# A nanobody on the acidic face of a DUF2442 domain

The surface this nanobody covered belonged to a bacterial DUF2442 domain-containing protein. It spanned helices, strands and loops, with aspartates scattered among aromatic and aliphatic side chains. All structures here were modeled, and the effects on binding are estimates that no experiment has tested.

Target sequence: MIPRIKSVKPLEKYMLHVTFDDGRDCLYDVGEDIENIKGYEDLKIIHGLFEQVQLDESRTCVFWNDFIDLPSDAIYEYGKGKAESYE

Starting nanobody: QVQLVESGGGLVQAGGSLRLSCAASGITVSMVNMAWYRQDPGKQRALVARIGRLGATDYDDSVKGRFTISRDNAKNTVHLQMNSLKPEDTAVYYCNAQSRRKRTDYWGQGTQVTVSS

A model of the two together, with the target as the first chain:
Amino acid sequence: MIPRIKSVKPLEKYMLHVTFDDGRDCLYDVGEDIENIKGYEDLKIIHGLFEQVQLDESRTCVFWNDFIDLPSDAIYEYGKGKAESYE
Amino acid sequence: QVQLVESGGGLVQAGGSLRLSCAASGITVSMVNMAWYRQDPGKQRALVARIGRLGATDYDDSVKGRFTISRDNAKNTVHLQMNSLKPEDTAVYYCNAQSRRKRTDYWGQGTQVTVSS
């Protein structure tokens, strides 16, 4: 089952605030992807690109361009909830 | 286990052509971004060509019009057609697959391309 994203908002330090139709609310660290996936460094190099994140029409993927995207199940799996972030 | 196996490299005269192949297992080439990189001695790997999972392509300026990346989904294989080869194209060429679910990428062992003048 692929979780559907309700909203995505870019934050400072390459973080995303992502909410899902099932009510989950999480923070996702794109900095990890920038460091570990070849080509994702463009999110740091290209001015303004990170802030232009978009949600696809099916709401199962966020993307920045044809070569840089993140599927909703990865965000769901690796995202951190606000309660987990405080503890 | 993800495995990428390159083939098709070798020695060729300037102006000639080669076709590199990357056979993938443990990953589906139509579901991920695939790329070819090159490495010169003592340098970091540099992007040559990439193909997105939805079919968009991108090339280094030095190879535009001469190289073509393509994907054969039935054979789970990615190719790099290299035409009008020049001595400066000499390098080890690596196949690359990106996994956003594993937050990492995978590499083949590389294939040598040598272009003589």
């Amino acid at each position: 089952m692929i979780p559907r994203i309700k909203s995505v908002k870019p934050l400072e330090k390459y973080m995303l605030h992502v909410t899902f139709d099932d009510g989950r609310d999480c923070l996702y660290d794109v900095g990890e992807d920038i460091e570990n996936i070849k080509g994702y460094e463009d999110l740091k190099i290209i001015h303004g690109l990170f802030e232009q994140v978009q949600l696809d029409e099916s709401r199962t993927c966020v993307f920045w361009n044809d070569f840089i995207d993140l599927p909703s199940d990865a965000i769901y799996e690796y995202g951190k909830g606000k309660a987990e972030s405080y503890e | 286990q993800v495995q990428l196996v390159e083939s098709g490299g070798g020695l060729v005269q300037a102006g000639g052509s080669l076709r590199l192949s990357c056979a993938a297992s443990g990953i589906t080439v139509s579901m991920v971004n695939m790329a070819w990189y090159r490495q010169d001695p003592g340098k970091q790997r540099a992007l040559v060509a990439r193909i997105g999972r939805l079919g968009a392509t991108d090339y280094d300026d030095s190879v535009k019009g001469r190289f073509t990346i393509s994907r054969d989904n039935a054979k789970n294989t990615v190719h790099l057609q290299m035409n009008s080869l020049k001595p400066e194209d000499t390098a080890v060429y690596y196949c690359n697959a990106q996994s956003r679910r594993k937050r990492t990428d995978y590499w083949g062992q590389g294939t040598q391309v040598t272009v003589s003048s």

Residues are numbered sequentially along each chain, without an antibody numbering scheme. Each trial mutated the template, meaning the best nanobody so far, and was compared with it.

## CDR3 and its neighbors

The first trial combined Arg100 to Trp, Arg101 to Tyr and Arg103 to Leu, and was predicted to weaken binding sharply. These arginines had formed salt bridges with the target's Asp69, Asp73 and Asp33, respectively. No reliable binding pose remained, perhaps because so much complementary charge disappeared at once.

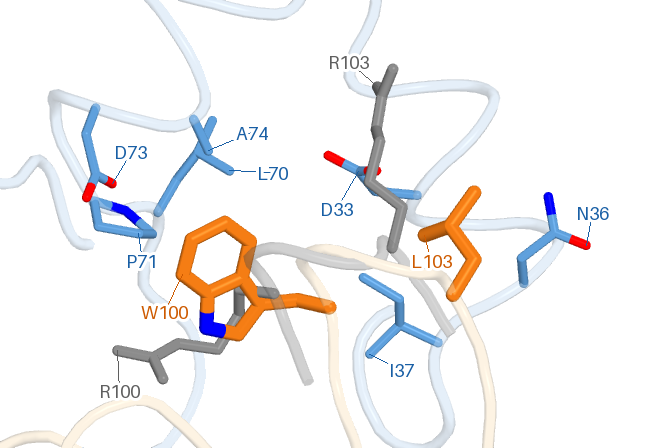
Arg100 to Trp and Arg103 to Leu near target Asp33, Leu70 and Asp73, with old side chains gray, new ones orange and target residues blue. Each close-up shows one of several predicted models, with close polar atoms joined by dashes; some don't hold up in repeat predictions, and the text doesn't count them.

Asn33 to Pro, Ser99 to Asp and Arg101 to Ser were together expected to help, and became the template. Pro33 packed against target Phe67, replacing a hydrogen bond to its backbone. Ser101 gave up the Asp73 salt bridge, while Asp99 stayed peripheral. In CDR2, Arg50 gained a salt bridge to target Asp42, and Arg53 and Leu54 gained backbone hydrogen bonds to Asp66, suggesting a better-seated loop.

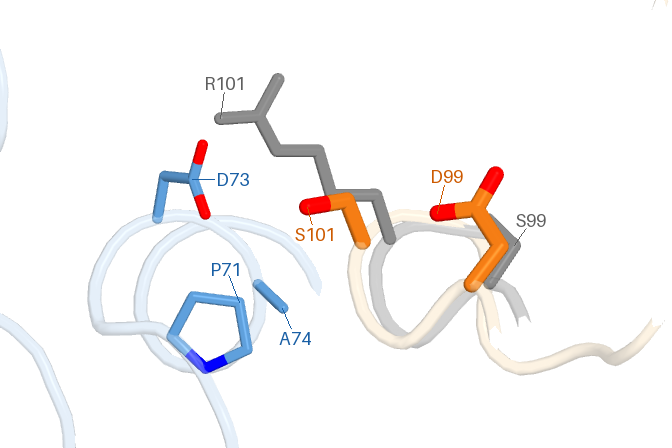
Arg101 to Ser and Ser99 to Asp, with target Pro71, Asp73 and Ala74.

Pairing Arg103 to Gly with Thr104 to Ile was predicted to hurt badly. Arg103 had lain against the target's Tyr28, Glu32 and Tyr78, hydrogen-bonded to Tyr28 and the Asp29 backbone, and paired with Asp33. Thr104 had only grazed the target, so the missing arginine was the likelier reason no convincing complex emerged.

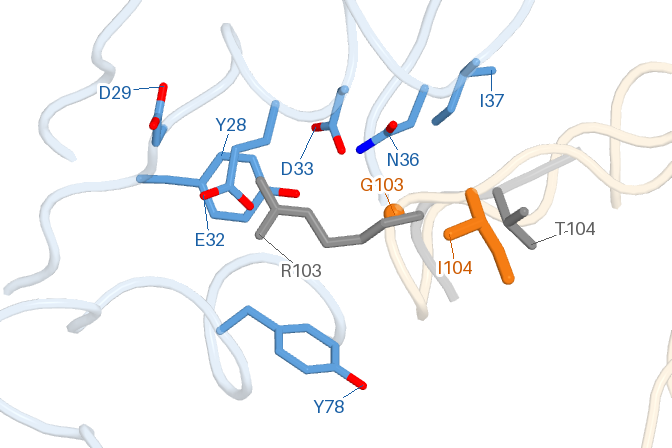
Arg103 to Gly and Thr104 to Ile near target Tyr28, Asp33 and Ile37.

Arg103 to Phe, alone, was also expected to weaken binding greatly, and gave no dependable pose. A ring can pack against tyrosines, but it offers neither the charge nor the hydrogen-bond donors of arginine. Bulk alone apparently did not satisfy this site.

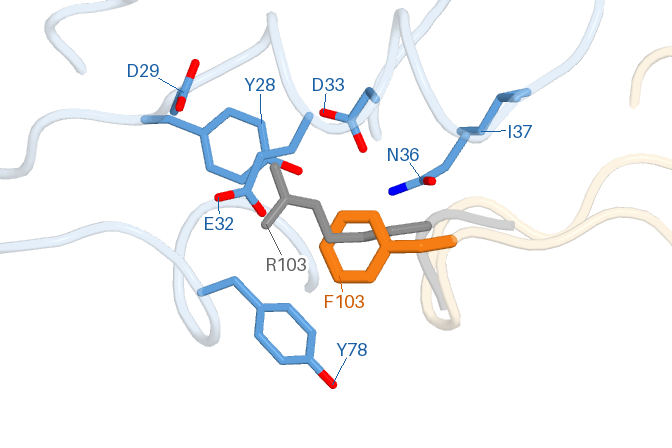
Arg103 to Phe beside target Tyr28, Glu32, Asp33 and Tyr78.

## Around the target's Asp66 and Phe67

Pro33 to Tyr in CDR1 was predicted to hurt severely. The compact proline had rested on target Phe67, and with tyrosine the complex could not be modeled reliably. Since the small asparagine had also supported a pose, crowding was a plausible cause.

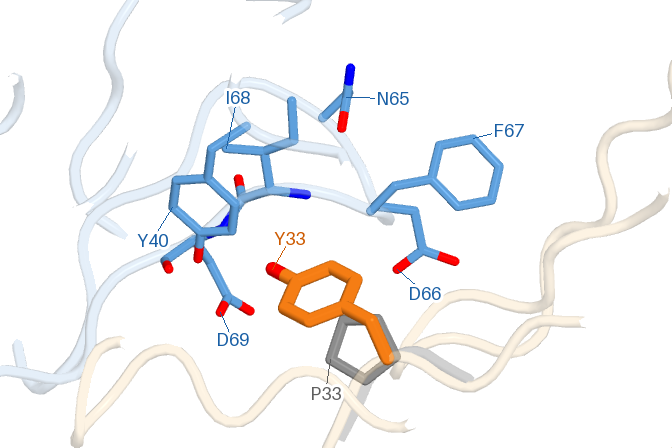
Pro33 to Tyr, overlaid on the earlier pose, near target Tyr40 and Phe67.

Gly55 to Asp with Arg103 to Pro was expected to weaken binding substantially. Gly55 had hydrogen-bonded through its backbone to target Asp66, so an aspartate there risked repulsion, while proline removed the arginine's polar network. Either could explain the lack of a credible pose.

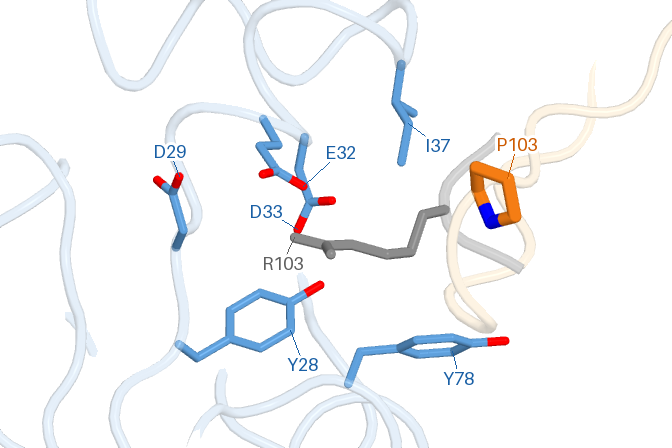
Arg103 to Pro near target Tyr28, Asp29 and Asp33.

A heavy loss of binding was predicted for Arg53 to Ala, Ala56 to Gly and Arg103 to Gly. They removed a salt bridge to target Asp69, a methyl group against Asp66 and the Arg103 contacts. With the pose uncertain and position 103 changed again, little could be learned about CDR2.

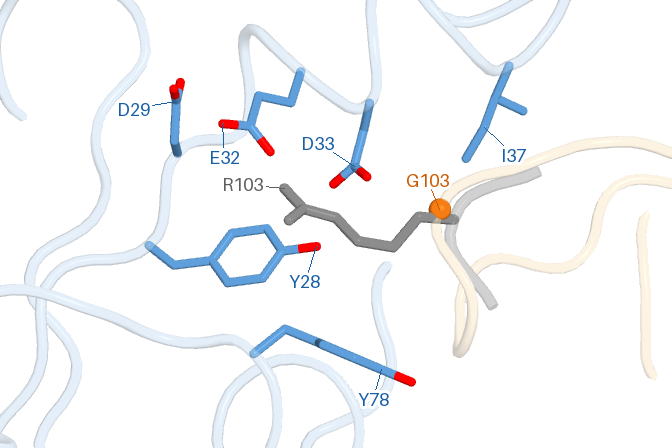
Arg103 to Gly near target Glu32, Asp33 and Tyr78.

Arg53 to Thr was predicted to leave binding about the same, so the template stayed. Threonine lost the salt bridge to target Asp69 but hydrogen-bonded to Asp66 through both backbone and side chain. That exchange suggested the positive charge was replaceable here.

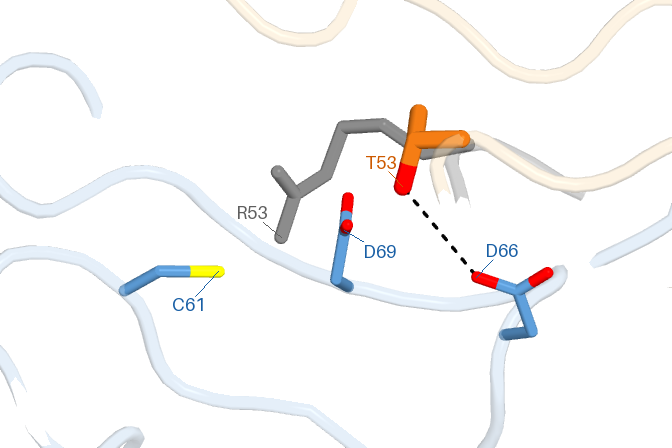
Arg53 to Thr beside target Cys61, Asp66 and Asp69.

The trial of Arg50 to Gly, Ile51 to Lys and Asn96 to Ser was expected to hurt greatly, and yielded no trustworthy pose. Arg50 had paired with target Asp42 and packed on Phe67, whereas the other two hardly met the target. Losing it may have mattered, though lysine at the normally inward-facing position 51 could also have disturbed the fold.

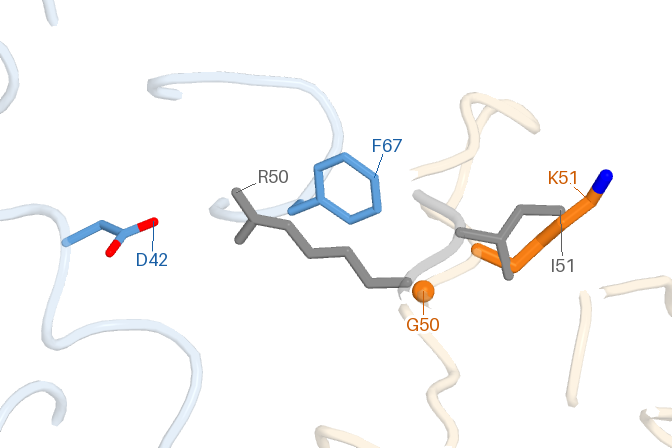
Arg50 to Gly and Ile51 to Lys, with target Asp42 and Phe67.

## The flanks of the interface

Gln98 to His, Arg103 to Gly and Thr104 to Val were predicted to weaken binding markedly. Gln98 had packed against the target's Ile37 and Tyr40 and hydrogen-bonded to the Lys38 backbone. No clear pose survived, but the simultaneous loss of Arg103 left histidine's own effect unknown.

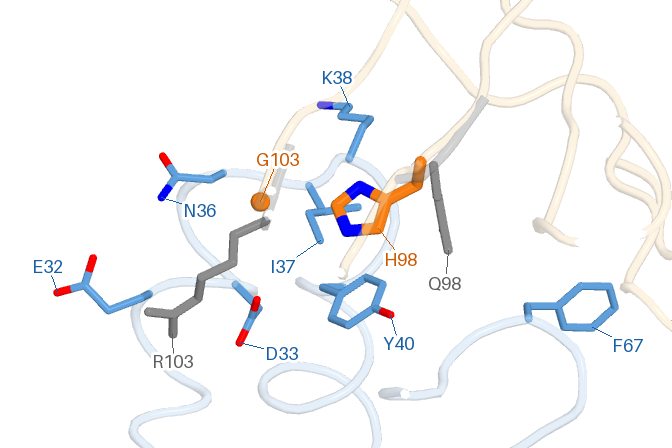
Arg103 to Gly and Gln98 to His, overlaid on the earlier pose, near target Asp33, Ile37 and Tyr40.

Met31 to Asp and Lys102 to Arg were predicted to strengthen binding, and both entered the template. Position 31 had no stable target contact before or after, and position 102 only brushed target Tyr78. The contacts did not explain the gain.

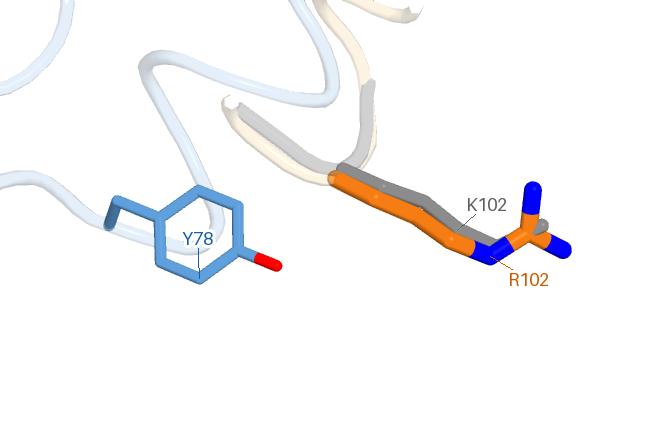
Lys102 to Arg beside target Tyr78.

Restoring three starting residues, through Pro33 to Asn, Asp99 to Ser and Arg102 to Lys, was expected to hurt considerably. Asn33 regained its hydrogen bond to the target's Phe67 backbone, but the links from Arg50 to Asp42 and from Arg53 and Leu54 to Asp66 vanished. Those had arrived with Pro33 and Asp99, hinting that one or both helped position CDR2.

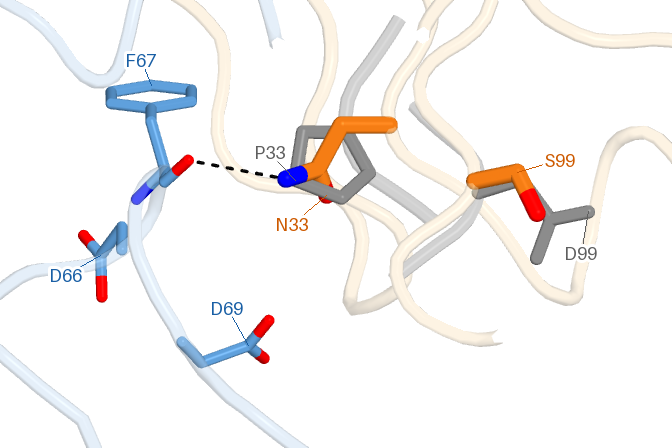
Pro33 to Asn and Asp99 to Ser, with target Asp66, Phe67 and Asp69.

## Along the target's Asp69, Leu70 and Pro71

Ile51 to Val with Arg53 to Glu was predicted to weaken binding. Valine, like isoleucine, scarcely reached target Phe67. Glutamate kept the backbone bond to Asp66 but put a negative charge near Asp69, and Gln98 lost a hydrogen bond to the Phe67 backbone. Repulsion was a reasonable explanation, given that neutral threonine had been tolerated.

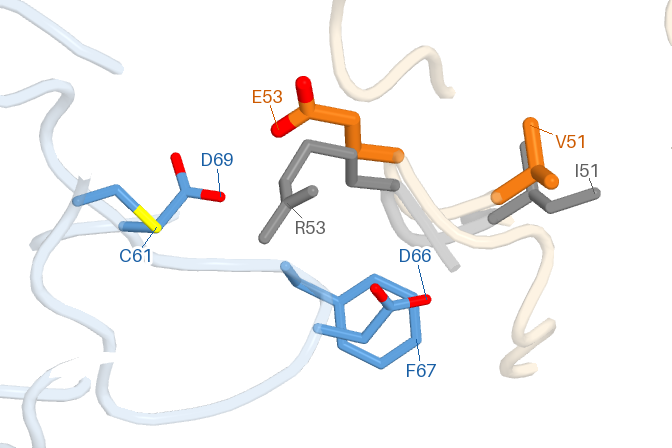
Arg53 to Glu and Ile51 to Val near target Asp66, Phe67 and Asp69.

Arg100 to Ala was expected to help, and was carried into the template. The arginine had paired with target Asp69 and packed on Pro71; alanine settled against Leu70 instead. Ala56 regained contact with Phe67, although Pro33 lost its own and the backbone bonds from Arg53 and Leu54 to Asp66 disappeared. A small nonpolar group apparently fitted better than a long charged one.

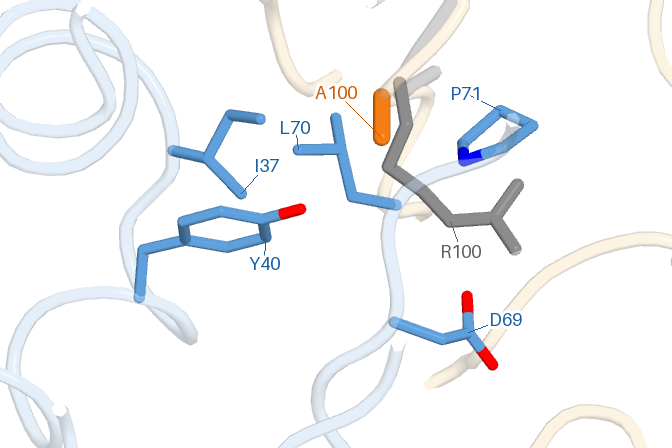
Arg100 to Ala beside target Asp69, Leu70 and Pro71.

For Ala100 to Arg with Asp105 to Glu, binding was predicted to weaken steeply, and no reliable pose formed. Asp105 had packed on target Ile37 and hydrogen-bonded to the Lys38 backbone. This variant differed from the previous template only by Glu105, which implicated the longer side chain in the lost pose.

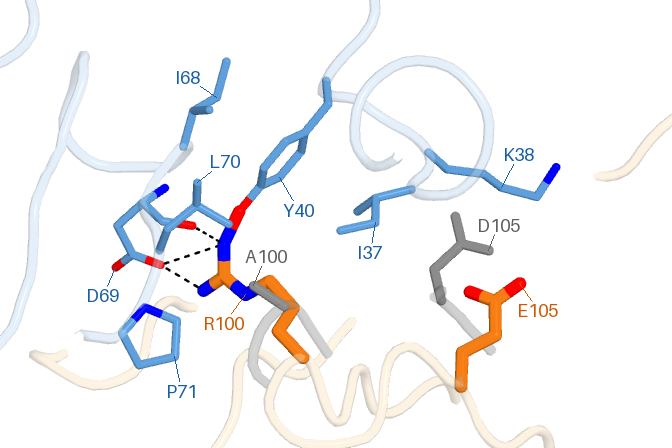
Ala100 to Arg and Asp105 to Glu near target Ile37, Lys38 and Asp69.

Ile51 to Val and Ala100 to Thr were together expected to hurt. Threonine packed on target Tyr40 instead of Leu70, and Ser101 gained a backbone hydrogen bond to Tyr78. A branched side chain may have shifted the loop unfavorably, although Val51 could have contributed.

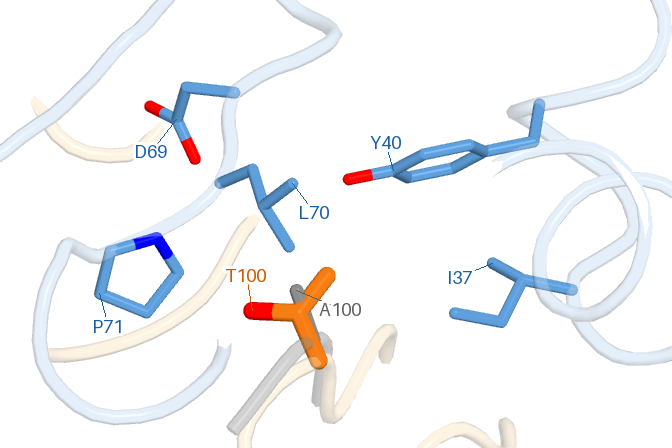
Ala100 to Thr among target Ile37, Tyr40 and Leu70.

Arg53 to Leu, Asp58 to Asn and Ser101 to Leu were predicted to weaken binding a great deal, despite new contacts. Leu53 traded a salt bridge for packing along target Asp69, Leu70 and Pro71, Asn58 hydrogen-bonded to Asp66, and Leu101 reached Ala74 and Glu77. Meanwhile, Arg50 lost target Asp42 and Ala56 lost its packing on Asp66 and Phe67, suggesting a shift into a poorer pose.

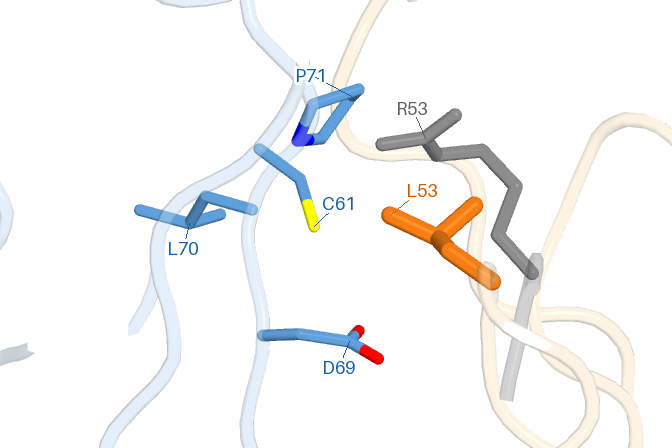
Arg53 to Leu, with the old binder overlaid on the new pose, near target Asp69, Leu70 and Pro71.

Ile51 to Val, Ser101 to His and Arg103 to Thr were expected to hurt severely. His101 gained a hydrogen bond to target Asp73, but Ala100 left Leu70. Thr103 still touched Glu32 and Asp33 without arginine's salt bridges, hydrogen bonds or tyrosine packing, which was probably the main cost.

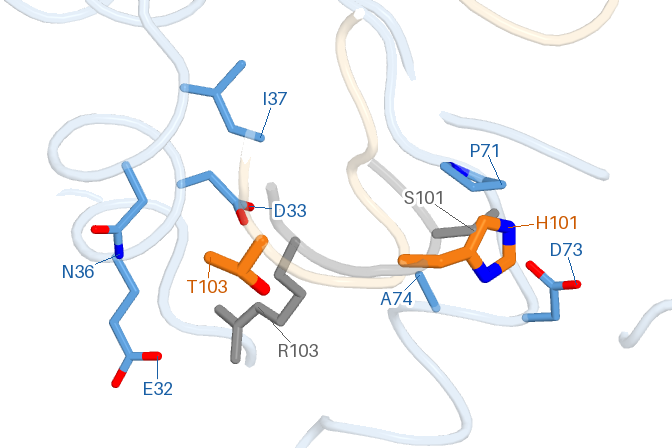
Arg103 to Thr and Ser101 to His near target Glu32, Asp33 and Asp73.

## What the target wants

The best design was the template produced by Arg100 to Ala, which also carried Asp31, Pro33, Asp99, Ser101 and Arg102. It had a confidently modeled interface and was predicted to bind far more strongly than the starting nanobody.

Final nanobody: QVQLVESGGGLVQAGGSLRLSCAASGITVSDVPMAWYRQDPGKQRALVARIGRLGATDYDDSVKGRFTISRDNAKNTVHLQMNSLKPEDTAVYYCNAQDASRRTDYWGQGTQVTVSS

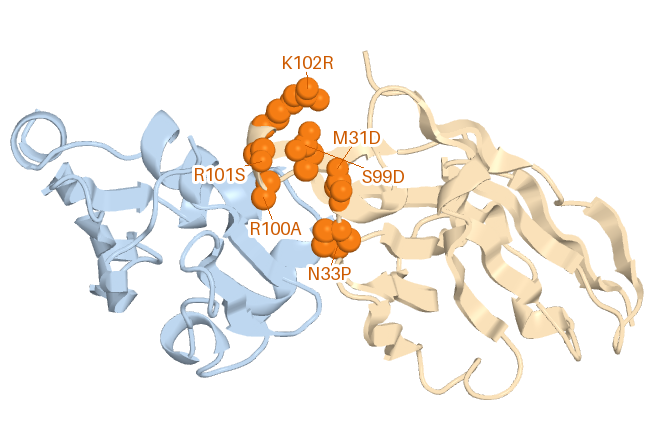
The final complex, with the target pale blue, the binder pale orange and side chains changed from the start as orange spheres.

Above all, the predictions favored Arg103, whose long, charged side chain suited the target's Tyr28, Glu32, Asp33 and Tyr78. Every variant lacking it fared much worse. They also supported keeping Arg50 against target Asp42 and Phe67, with Ala56 and Asp58 packing on that same ring. Gln98 and the short Asp105 covered target Ile37, while the framework's Tyr37 and Trp107 rested on Lys38.

Elsewhere, the models preferred compact residues: alanine at binder position 100, against target Leu70, and proline at 33, though proline was only introduced alongside other mutations. Position 53 accepted arginine or threonine. The predictions argued against tyrosine at 33, glutamate at 105 and probably a negative charge at 53. They also gave no reason to pair every target aspartate, since the favored design had shed the salt bridges at positions 100 and 101.